Interviewer: What is the target?

Designer: ATP phosphoribosyltransferase from Anaeromyxobacter dehalogenans, the enzyme that begins histidine biosynthesis. The site spans helices and loops, with a hydrophobic patch, a glycine-containing loop and several basic side chains. All structures and binding effects here are computed, not measured, and may be mistaken.

Interviewer: The target sequence is: MPGTSELITVAVPKGRLLQESSALFERALGVSPRKLLEGTRKLAADAPEAGLRFISIRAGDVASYVEHGAAEVGIVGLDVLREEPRDLYEPLDLGIGRCTVIVARPKGARPLPRGVAPRVATKYLSLAARHFAAKGVPAEIIPLHGSIEVAPSLGLADTIVDITETGETLRANGLVIEEKVLEVSARLVVNRVALKLHPERLRLLIEALRAAVAAADAEAR

The starting design, an 87-residue minibinder, is: MNAQQRFMQKLQAELPIDEMRRILIDPRFQVLVEELNEAADDPFATDEEIDDVMEQVGDVVKSLVAPENVQIVEDIVEEVIEEHHNQ

Predicted structure:
Amino acid sequence: MPGTSELITVAVPKGRLLQESSALFERALGVSPRKLLEGTRKLAADAPEAGLRFISIRAGDVASYVEHGAAEVGIVGLDVLREEPRDLYEPLDLGIGRCTVIVARPKGARPLPRGVAPRVATKYLSLAARHFAAKGVPAEIIPLHGSIEVAPSLGLADTIVDITETGETLRANGLVIEEKVLEVSARLVVNRVALKLHPERLRLLIEALRAAVAAADAEAR
Amino acid sequence: MNAQQRFMQKLQAELPIDEMRRILIDPRFQVLVEELNEAADDPFATDEEIDDVMEQVGDVVKSLVAPENVQIVEDIVEEVIEEHHNQ
């Protein structure tokens, strides 16, 4: 099966998820994307014994690569998938990259006057807009890509919508969590055309990863 | 804290609030801090790559502050770079 003319391309995000997903691939298939990519100093590395090719790209680009067929498979945080839904198959929650998209405000801030729209600084424009719309709250969304946690102390926002794991950055900026918007973990995503072209190879990959996730969960218990 | 967070904390301690507001909302700053955060999380990023992004962030910030505050920004950029190398 492995070592034929076609490799299944797996897009793995740069950053923290590269490390965590590599542990799952090593458990499932005996190959580590992180270790293979370190050896090449390139964005791509082959694992022909597993029938795979790994590419390392920005986390925000993985879903687009998979949707358009530049990779057959990808690893994507749920925040990315829910912020901009794409035509992808999501067969498996990998249980890694756990974090939360939250609403946070300055500690001790008084409620806004009735009828005043909160100014919400966020990079999650769609998630924030939907969250406040569902509450019947007209919010003014202020798009920022980074340093979002600073906006309230500068008087540019009343609240933020941001991703957090430990809350350390929120506390350092005098913010408290008001609400949870979305519990995030990384998902395995599959190109729909690729699933039709390589159904057994992709099914075997998905099931190997599912078993690795189940084994990791059992060890954590 | 990562380099971007330390940089912002140091700037807030030194700069007037109107300059901080201009910096935060500047589109060039926003692109570069996103790049800086991505590089900081990349296990393959070199110190030289991170330093280069940090210098570019510094250049944008220096263009947004009063002339008397330019040296403050430059000193902070150097401090953040040195702290990163010592971690």

The binder's Met20, in helix 2, rests against target Leu154. Is the M20L variant better, worse or a tie?

Designer: A predicted tie, so the starting design remains our template. Leucine also contacts Leu154, suggesting that either aliphatic side chain suits this spot.

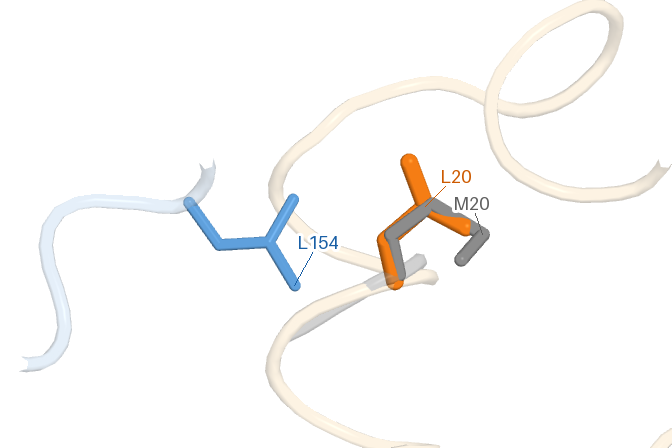
M20L beside target Leu154, with the old side chain gray, the new one orange and target residues blue. Here and below, any dashes link polar atoms that lie close in one sampled model; the text counts only contacts that most of the models share.

Interviewer: Binder Gln12 touches target Val150 and hydrogen-bonds to Ser153; binder Gln56 has no stable contact. True or false: with Q12M and Q56R, binding falls below the template's.

Designer: False; predicted binding holds, and neither mutation is kept. Met12 touches target Val150 and Leu154, perhaps making up for the lost hydrogen bond with hydrophobic contact.

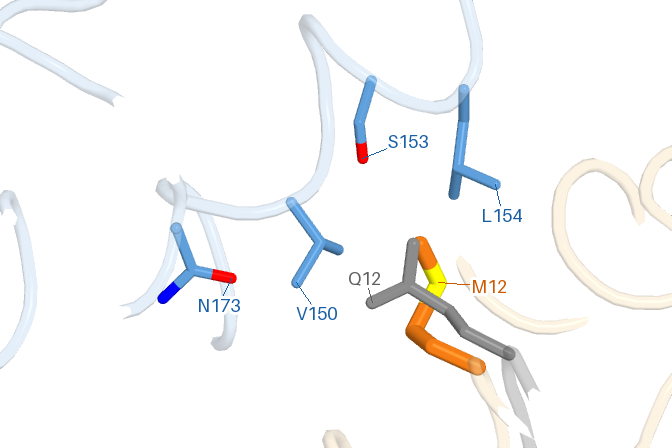
Q12M with target Val150, Ser153, Leu154 and Asn173.

Interviewer: Binder Arg21 lies against target Leu154 and Leu156 and hydrogen-bonds to the Leu154 backbone. Does R21V, together with M20F next door, weaken or strengthen binding?

Designer: It greatly weakens predicted binding. Val21 still touches both leucines but loses the hydrogen bond, while Phe20 contacts target Val150 and Leu154. The missing bond, ring crowding or both could be responsible.

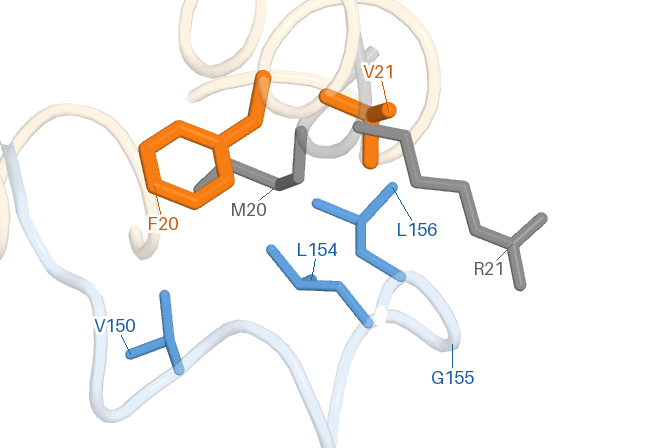
R21V and M20F with target Val150, Leu154, Gly155 and Leu156.

Interviewer: Neither Met1 nor Glu79 of the binder holds a steady contact. How would you tag M1L with E79Q: better, worse or tie?

Designer: Slightly better in the prediction, and this becomes the template. Leu1 nestles against target Glu168 and Ala172, its backbone hydrogen-bonding to Glu168, while Gln79 stays uninvolved. That may anchor the binder's end, though neither mutation is isolated.

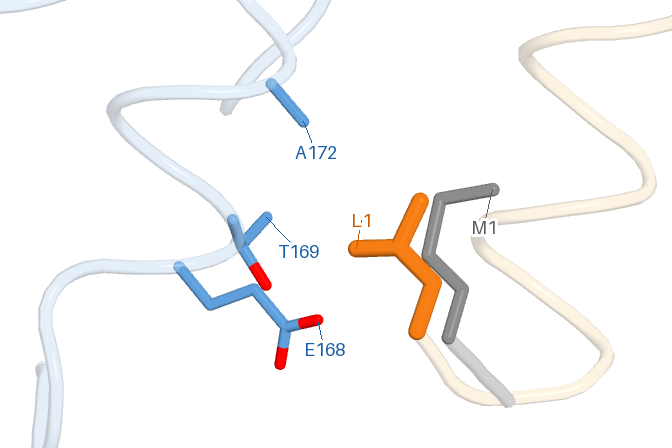
M1L with target Glu168, Thr169 and Ala172.

Interviewer: True or false: R21I alone, replacing the arginine on target Leu154 and Leu156, binds less well than the template.

Designer: True, as modelled. Ile21 keeps only the Leu154 contact, without the hydrogen bond. Arginine probably does two jobs, covering the leucines with its long stem and bonding to backbone with its tip, which a short hydrophobic branch cannot.

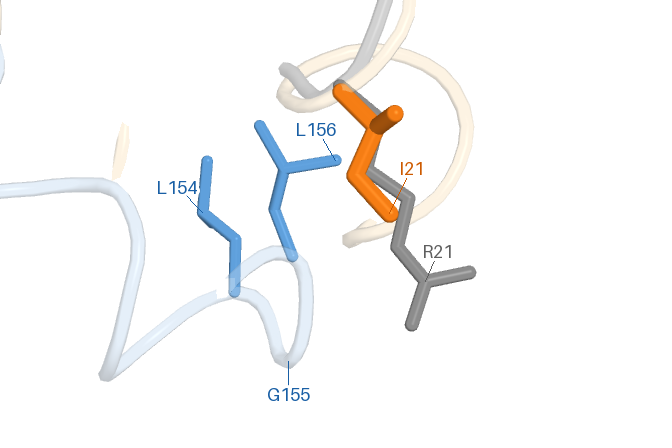
R21I with target Leu154, Gly155 and Leu156.

Interviewer: Binder Gln9 grazes target Ala172, and binder Pro43, in a loop, sits on target Gly15. Do Q9D and P43D weaken or strengthen binding?

Designer: Neither; predicted binding is steady, and the template stands. Asp9 has no lasting contact, while Asp43 hydrogen-bonds to target Gln19 and forms a salt bridge with Arg34. Lost packing on target Val150 and Leu144 may offset those gains.

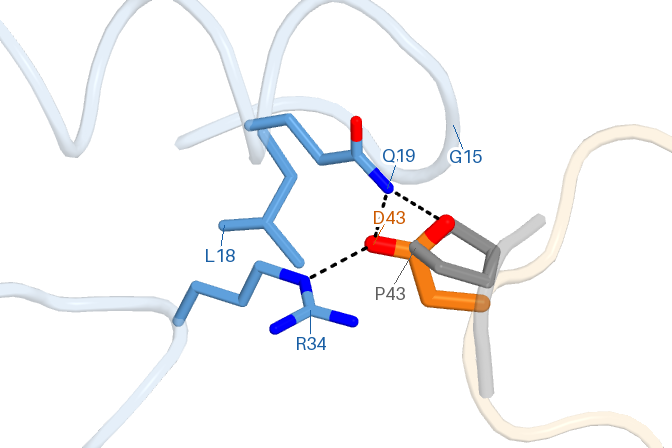
P43D with target Gly15, Leu18, Gln19 and Arg34.

Interviewer: Binder Gln4 hydrogen-bonds to target Ser147, and the binder's loop residue Phe44 leans on target Leu18, Leu37 and Glu38. Better, worse or tie for Q4L with F44D?

Designer: Better, by prediction, and both mutations join the template. Leu4 only brushes Ser147, while Asp44 forms a salt bridge with target Arg34. An acid plausibly suits this basic edge, but the credit belongs to the pair.

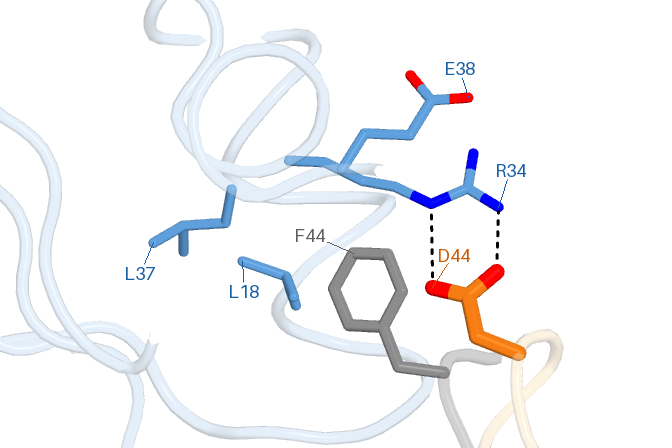
F44D with target Leu18, Arg34, Leu37 and Glu38.

Interviewer: Binder Glu14 and Asp47 lack stable target contacts. True or false: E14K with D47L costs binding.

Designer: False; it is expected to bind just as well, and the template is unchanged. Neither replacement engages the target, which is probably why the charge changes matter little.

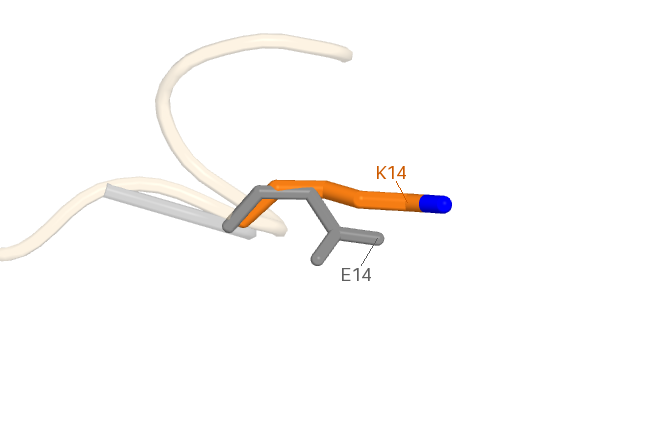
E14K, with no target residue close enough to draw.

Interviewer: Binder Ile25 skims target Leu156, and binder Pro43 now rests on target Arg16. Do I25T and P43I strengthen or weaken binding?

Designer: They weaken it in the model. Thr25 contacts Leu156, Ile43 hardly reaches target Leu18, and binder Leu1 loses its backbone hydrogen bond. Replacing proline might disturb the loop, but the Asp43 variant ties, so proline seems dispensable and the cause is unclear.

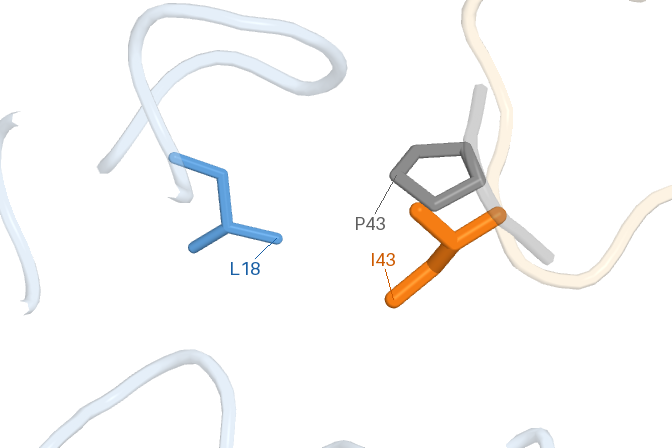
P43I near target Leu18, with the old binder laid onto the new pose.

Interviewer: Binder Arg22 and Arg28 have no consistent partner on the target. Tag R22K with R28E: better, worse or tie?

Designer: A computed tie, so neither is carried forward. The new side chains find no partner either, which likely explains the tolerance.

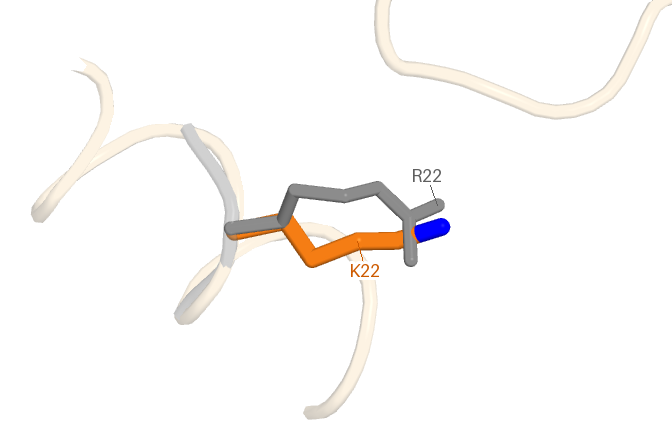
R22K, with no target residue near enough to show.

Interviewer: Binder Gln30, in helix 3, touches target Leu144 and His145 and hydrogen-bonds to the backbone of His145 and Gly146. True or false: Q30S falls short of the template.

Designer: True, it is predicted to bind less well. Ser30 just grazes His145, and both hydrogen bonds disappear. Serine is polar too, but apparently too short to span the gap.

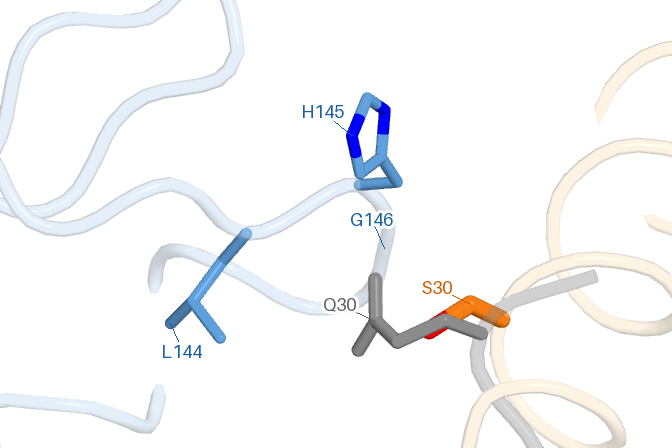
Q30S with target Leu144, His145 and Gly146.

Interviewer: Binder Val33 sits against target Gly146. Does V33T weaken or strengthen binding?

Designer: Neither, in the prediction, so valine stays. Thr33 lightly touches target His145, Gly146 and Ser147. It is about valine's size, and its hydroxyl seems to add little.

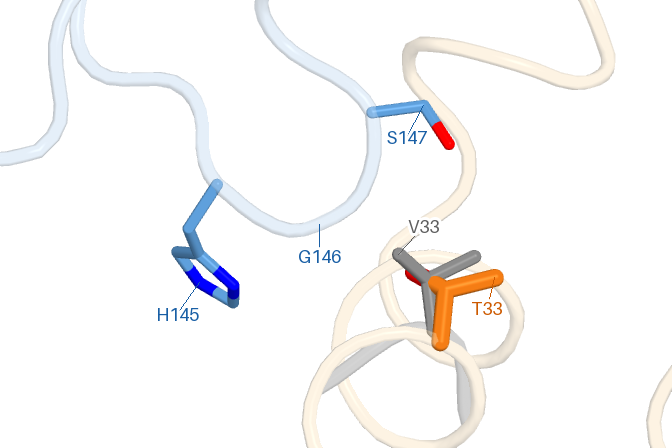
V33T with target His145, Gly146 and Ser147.

Interviewer: Binder Leu1 contacts target Glu168 and Ala172, and binder Gln5 hydrogen-bonds to target Thr169. Is L1M with Q5F better, worse or a tie?

Designer: A modelled tie, leaving the template alone. Met1 touches Glu168 and Thr169, and Phe5 covers Ala172. Both positions lose their hydrogen bonds, but the rearranged packing may compensate.

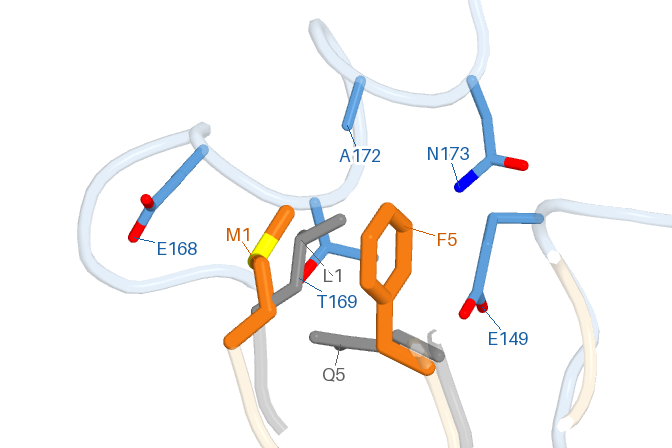
L1M and Q5F with target Glu149, Glu168, Thr169, Ala172 and Asn173.

Interviewer: Take binder Met20, on target Leu154, and binder Gln30, bonded to the target's loop backbone. True or false: M20W with Q30F binds less well.

Designer: True, and by a large predicted margin. The binder cannot be placed reliably, so there are no contacts to interpret. Two bulky rings may not fit, and phenylalanine cannot supply glutamine's hydrogen bonds.

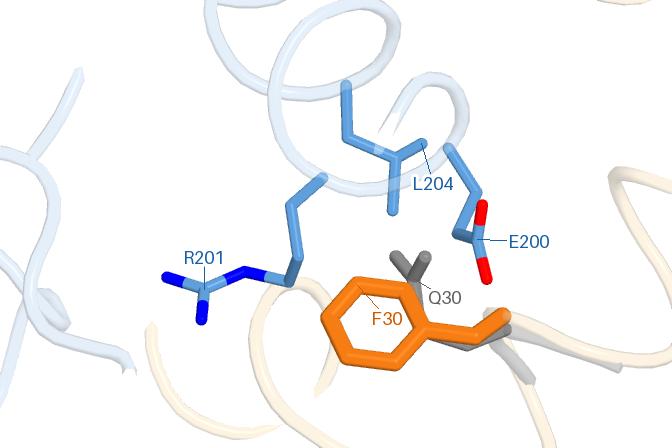
Q30F with target Glu200, Arg201 and Leu204, the old binder laid onto the new pose.

Interviewer: Does V33A, trimming the binder's valine on target Gly146, weaken or strengthen binding?

Designer: It slightly strengthens predicted binding and is kept. Ala33 still touches Gly146, while binder Glu34 swaps its salt bridge from target Arg58 to Lys123. The Thr33 variant makes that swap without gaining, so an easier fit for the small side chain is the likelier explanation.

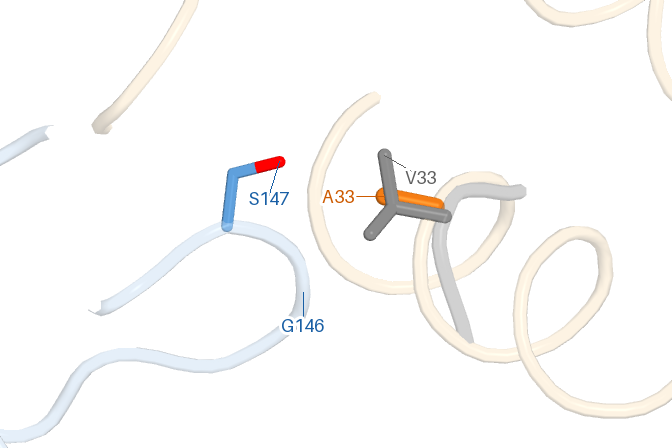
V33A with target Gly146 and Ser147.

Interviewer: Which design comes out best overall?

Designer: The one carrying M1L, Q4L, V33A, F44D and E79Q. It has a confidently modelled interface and is predicted to bind far better than the start.

Its sequence is: LNALQRFMQKLQAELPIDEMRRILIDPRFQVLAEELNEAADDPDATDEEIDDVMEQVGDVVKSLVAPENVQIVEDIVEQVIEEHHNQ

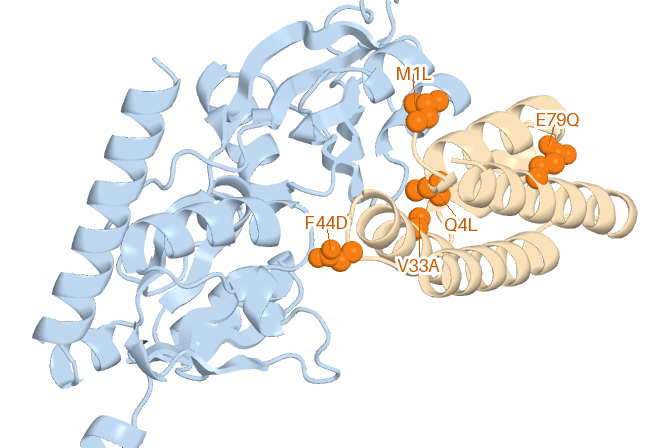
The whole final complex, with the target pale blue, the binder pale orange and side chains that differ from the start as orange spheres.

Interviewer: So what does this target want from a binder?

Designer: The predictions favor aliphatic cover for the patch around target Leu154, supplied by binder Ile17, Leu24 and methionine or leucine at 20. They also favor long side chains that hydrogen-bond to target backbone, namely Arg21 and Gln30, and, slightly, a small residue at 33 against target Gly146.

Around that core, binder Glu34, Glu38 and Asp44 pair with target Lys123, Arg58 and Arg34, respectively, though their separate contributions are unknown. Binder positions 1 and 5 appear more adaptable.

The predictions argue against shortening binder residues 21 or 30, and against combining Thr25 with Ile43. Aromatic rings at 20 or 30 also look risky, although each appears only alongside another mutation.